# Designing a minibinder against a Bacteroidota PIN domain protein

The target is a PIN domain-containing protein from Bacteroidota.

Target sequence, which may be one domain of the protein: MRHLFLDTNVLIDFLADRKPFSIDAAKLFNHALNKKATIYLATVSYNNIYYIIRQTSSHADAINILSELQDWTEAIDVSKEVIRQALKSDFRDFEDAIQYHCAKALPIIDCIVTRDTKDFRTSSIPTMTPREALTLIDNTSQT

Starting minibinder sequence: MNRARILLMAFKGGVLLAKPFNEEQQKFFDEEYEKFLEKNKNPSDEEAKEFLKFLEKKLGESEKFVEIVREFLSFL

Every structure and binding effect described here is a computer prediction, not a measurement.

## Helix 1 and its neighbor, helix 4

The first step combines N2S, G14A and L16D in the binder, and it ranks lower than the starting design. On helix 1, Leu16 rests against the target's Ile23 and Lys27, whereas Asp16 keeps only Lys27. Ala14 gains contact with the target's Asn30, but the binder's Ala10 loses its backbone hydrogen bond to that residue and its contact with target Trp72. Position 2 contributes little either way. Putting a charge beside nonpolar Ile23 is a plausible cost, though the edits cannot be separated. The start remains the incumbent, the best design so far.

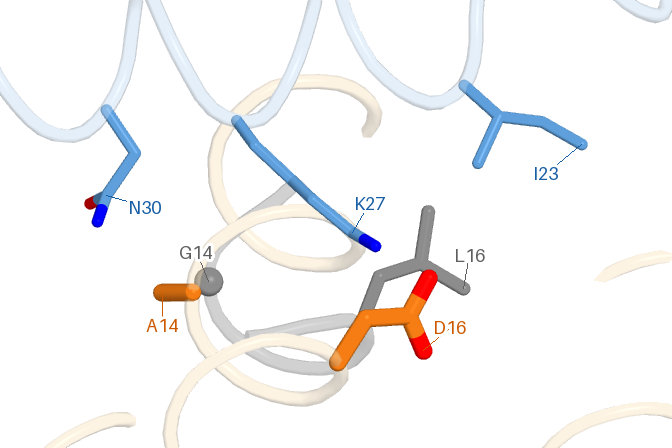
L16D and G14A near target Ile23, Lys27 and Asn30, with old side chains in gray, new ones in orange and target residues in blue. In every panel, a dashed line is a polar contact in that particular model; the discussion ignores those that don't recur across predictions.

Next come R3Y, I6Y and F75Y, which together are expected to hurt badly. In the incumbent, Arg3 forms a salt bridge with the target's Glu68, and Ile6 nestles among target Phe14, Leu15, Ile65, Glu68 and Trp72. From helix 4, Phe75 leans on target Leu33. The variant has no reliable placement on the target. Losing the charge pair and crowding a mostly nonpolar patch could both contribute.

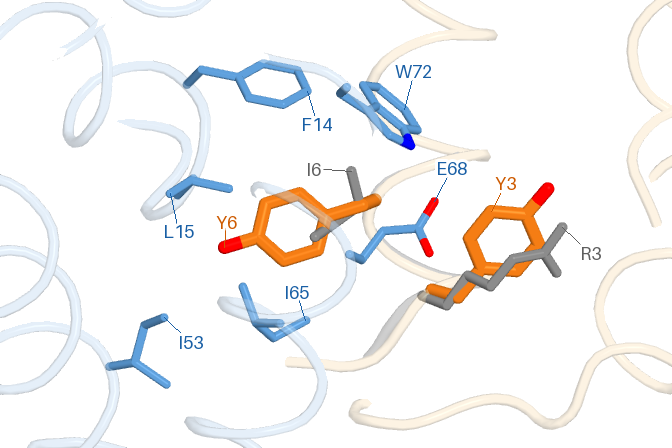
I6Y and R3Y laid onto the incumbent's pose, near target Phe14, Leu15, Ile65, Glu68 and Trp72.

M9Y alone ranks about level, so the incumbent stays. The binder's Met9, on helix 1, touches target Phe14, Leu15 and Asp17, and tyrosine keeps Phe14 and Asp17. There seems to be room here for an aromatic ring, but no clear reward for it.

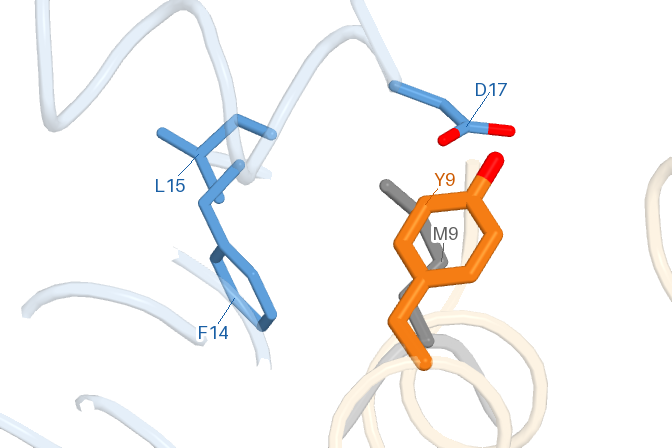
M9Y beside target Phe14, Leu15 and Asp17.

With G13Y, E71A and F75T, the design ranks far lower. Gly13 on helix 1 only grazes target Ala26, Lys27 and Asn30, while on helix 4 Glu71 brushes target Asn34 and Phe75 covers target Leu33. No convincing complex emerges after the edits. A glycine facing the target may be what lets two helices approach closely, so tyrosine could wedge them apart. Threonine also offers Leu33 much less nonpolar surface, and either change could matter.

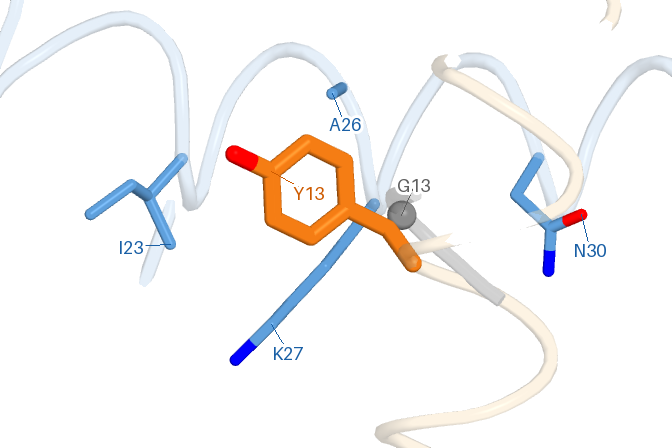
G13Y with target Ile23, Ala26, Lys27 and Asn30.

## The front of helix 1, by the target's Glu68 and Trp72

R3E reverses a single charge and is expected to hurt a great deal. The binder's arginine both lies against target Glu68 and pairs with its charge, and with glutamate there the binder cannot be placed with confidence. Repulsion between the two acids may add to the cost of losing arginine.

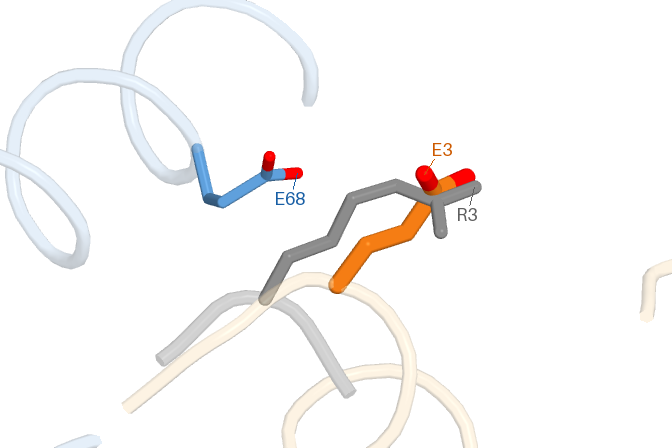
R3E next to target Glu68.

The next step, I6L, ranks higher and becomes the incumbent. Leu6 keeps the target's Phe14, Glu68 and Trp72 but gives up Leu15 and Ile65, and the binder's Phe75 loses touch with target Leu33. The contacts therefore do not explain the gain. Leucine generally suits a helix better than isoleucine, which branches close to the backbone, and that may be part of the reason.

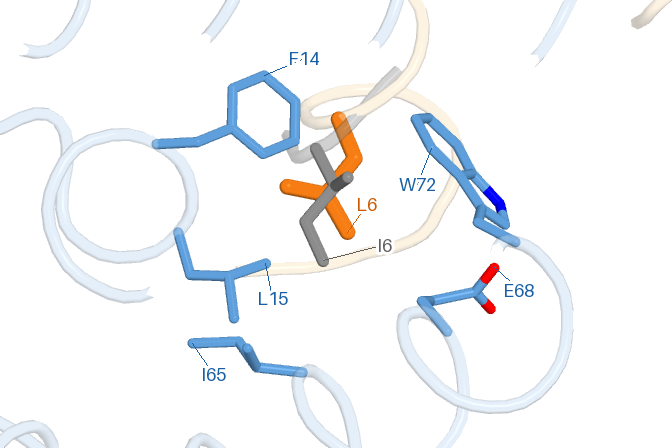
I6L among target Phe14, Leu15, Ile65, Glu68 and Trp72.

R3K, made with Leu6 in place, ranks far lower. In this incumbent Arg3 still lies against target Glu68, although without the salt bridge. Lysine preserves the positive charge, yet no dependable binding mode is predicted. Charge alone is apparently insufficient, and arginine's longer reach or flat guanidinium tip may be what counts.

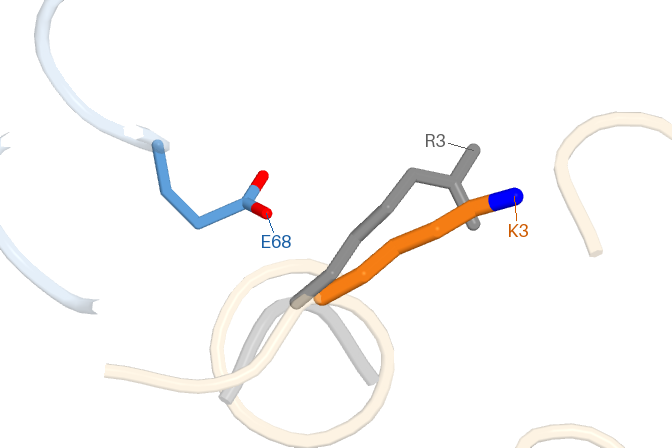
R3K overlaid on the incumbent's pose, beside target Glu68.

Another edit at that position, R3M, is also expected to hurt severely. Methionine is long and flexible and could in principle lie along target Glu68 as arginine does, but the variant's placement is uncertain. Taken with the lysine result, this suggests that the site needs arginine's particular combination of shape and polar chemistry.

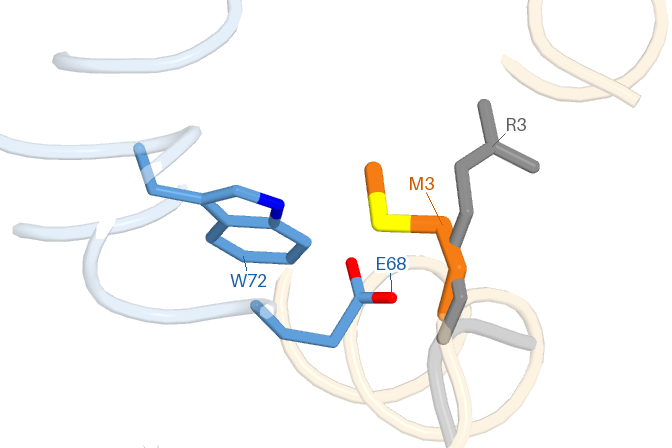
R3M superimposed on the incumbent's pose, with target Glu68 and Trp72.

Combining M1I, L6Y and M9K ranks the design far lower. All three binder positions touch the target in the incumbent: Met1, just ahead of helix 1, meets Leu15 and Ile65; Leu6 meets Phe14, Glu68 and Trp72; and Met9 meets Phe14 and Asp17. The variant yields no trustworthy contacts to compare. Tyrosine at position 6 has now appeared in two poorly ranked designs, which hints at crowding, but other edits accompany it both times.

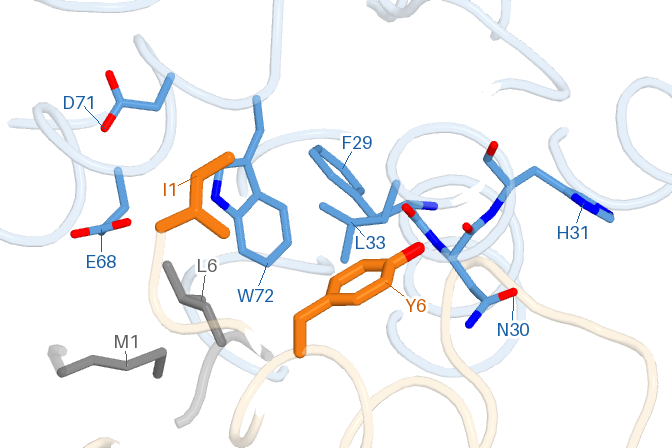
L6Y and M1I laid onto the incumbent's pose, with target residues including Phe29, Leu33, Glu68 and Trp72.

## Along helix 1, from the target's Phe14 to His31

M9L swaps one nonpolar side chain for another and is expected to hurt substantially. The binder shifts on the target, so that Leu9 lies against target Ile65 and Glu68, where Met9 had met Phe14 and Asp17. Since tyrosine was tolerated here in the starting design, size is unlikely to be the problem. Methionine and tyrosine both reach farther than leucine, which may be what the original arrangement requires.

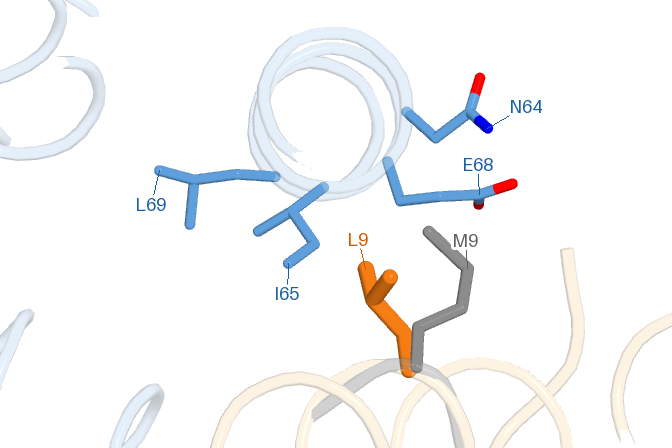
M9L with the old binder laid onto the new pose, near target Asn64, Ile65, Glu68 and Leu69.

One residue along, A10M ranks far below the incumbent. The binder's Ala10 sits against target Trp72, with its backbone close enough to hydrogen-bond to target Asn30. With methionine, the prediction settles on no clear complex. Such a close approach probably leaves little room for a long side chain.

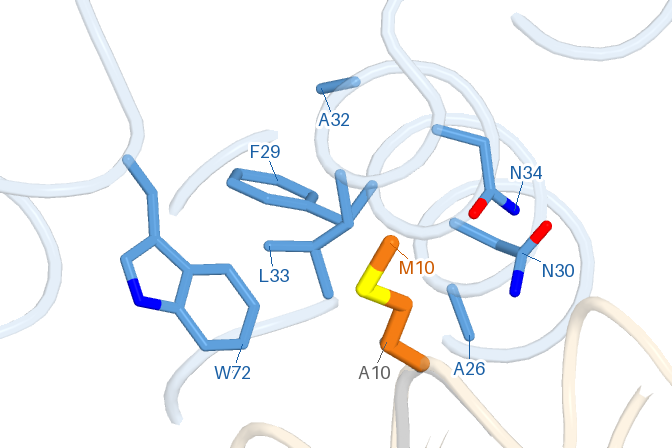
A10M overlaid on the incumbent's pose, amid target Phe29, Asn30, Leu33 and Trp72.

F11D is expected to hurt greatly. The binder's Phe11 only skims target Asn30, so its direct contacts do not explain why the variant has no reliable docking position. The ring may support the binder's own fold, or aspartate, which is charged and a poor helix former, may unsettle helix 1.

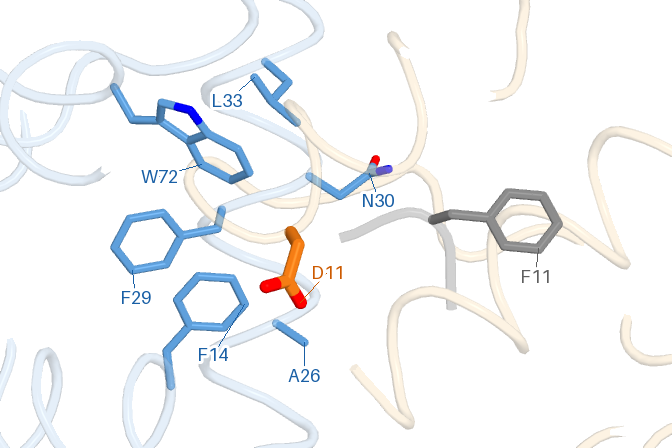
F11D superimposed on the incumbent's pose, with target Phe14, Phe29, Asn30, Leu33 and Trp72.

Farther along the helix, L17E ranks far higher and is carried forward with I6L. Leu17 lies against target Lys27, Asn30 and His31, a polar setting for a greasy side chain. Glu17 keeps the Lys27 contact and adds a hydrogen bond to His31, a better chemical match that seems to outweigh the like charge of nearby target Asp138. Elsewhere, Arg3 recovers its salt bridge to target Glu68, Ala10 settles against target Asn30 and Phe75 returns to target Leu33, while Leu6 lets go of Glu68. Some of the benefit may thus come from better seating of the whole binder.

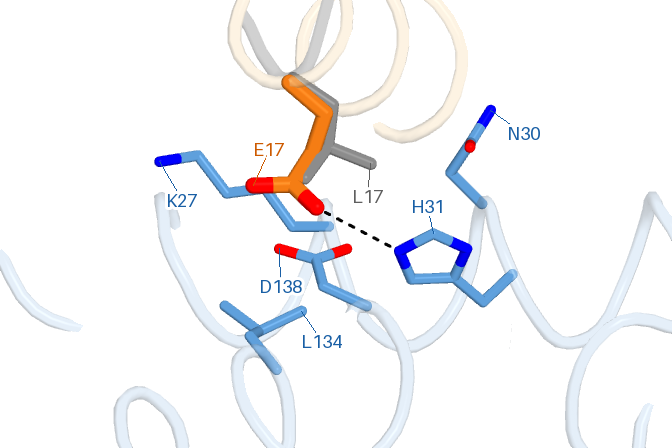
L17E with target Lys27, Asn30, His31, Leu134 and Asp138.

## The flanks of the interface

The next step brings K35R, E71K and F72Y, which together are expected to help, and all three join the incumbent. On helix 4, Tyr72 keeps phenylalanine's contact with target Leu33 and adds a hydrogen bond to target Asn30. Lys71 rests against target Asn34, which glutamate had only brushed, and back on helix 1 Glu17 fits more closely against target His31. Position 35, on helix 2, makes no lasting target contact before or after. The helix 4 edits look the likelier contributors, but neither is tested alone.

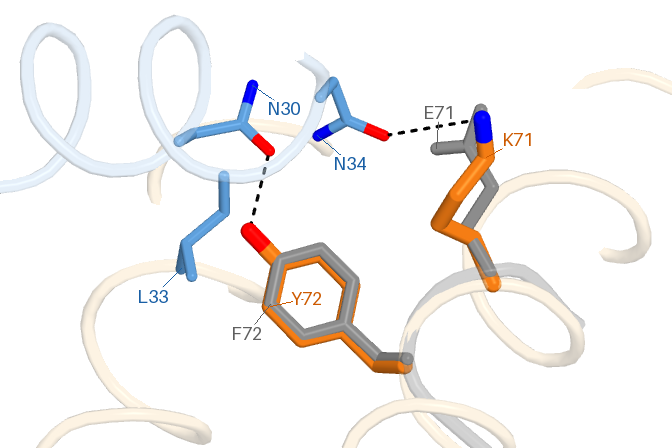
F72Y and E71K beside target Asn30, Leu33 and Asn34.

A variant with M1I, R3N and E17Y ranks far lower. It alters both ends of the binding face: Met1 against target Leu15, Ala16 and Ile65, Arg3 paired with target Glu68, and Glu17 hydrogen-bonded to target His31. No credible bound arrangement takes their place. The earlier single edits suggest that losing arginine could be enough, so this step says little about the other two changes.

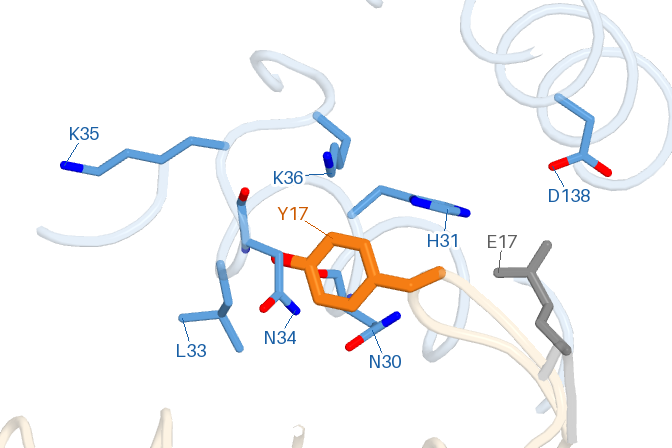
E17Y laid onto the incumbent's pose, near target Asn30, His31, Asn34 and Asp138.

E34W, on the binder's helix 2, ranks lower than the incumbent and is not kept. Glu34 only just reaches target Lys19. Trp34 hydrogen-bonds to target Asp61 and lies against Asn64, Ile65 and Glu68, but with the binder docked differently. A large exposed ring may favor a competing arrangement, so richer contacts for one residue need not mean a better complex.

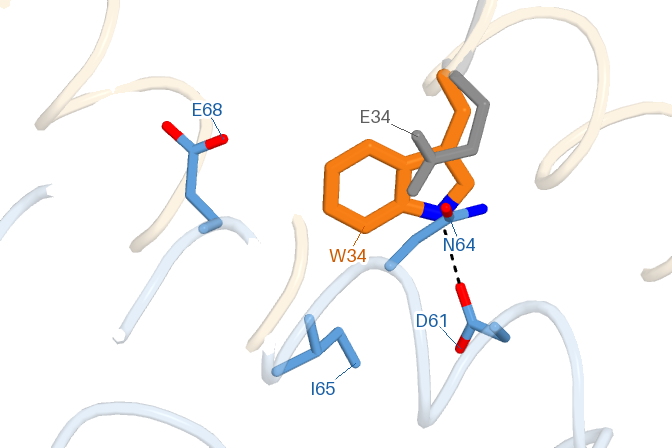
E34W with the old binder laid onto the new pose, beside target Asp61, Asn64, Ile65 and Glu68.

## The whole interface

The best design overall carries I6L, L17E, K35R, E71K and F72Y. It ranks far higher than the start, and its interface is predicted with confidence.

Final sequence: MNRARLLLMAFKGGVLEAKPFNEEQQKFFDEEYERFLEKNKNPSDEEAKEFLKFLEKKLGESEKFVEIVRKYLSFL

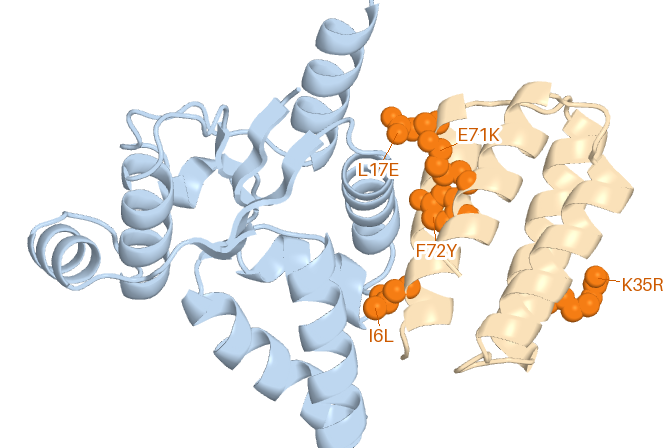
The final complex, with the target in pale blue, the binder in pale orange and side chains that differ from the start as orange spheres.

The predictions favor a binder whose helix 1 lays nonpolar side chains across the target's Phe14, Leu15, Leu33, Ile65 and Trp72. The binder's Met1, Leu6, Leu7 and Met9 do this job, and shape matters: leucine is preferred to isoleucine at position 6, while position 9 accepts methionine or tyrosine but fares poorly with leucine. Position 10, close against target Asn30, appears to need something as small as alanine.

Around that patch, the predictions favor well-matched polar groups. Binder position 3 calls for arginine opposite target Glu68, and position 17 does much better with glutamate than leucine beside target Lys27 and His31. On helix 4, the favored combination puts Tyr72 and Phe75 over target Leu33, with the tyrosine hydrogen-bonding to target Asn30 and Lys71 against target Asn34, although these positions are varied only in groups.

The clearest things to avoid for predicted binding are replacing Arg3, even with lysine, putting a long side chain at position 10, and trading Phe11 for aspartate. Tryptophan at position 34 is disfavored too. Combined edits give weaker grounds for avoiding tyrosine at positions 6 and 13, and aspartate in place of Leu16.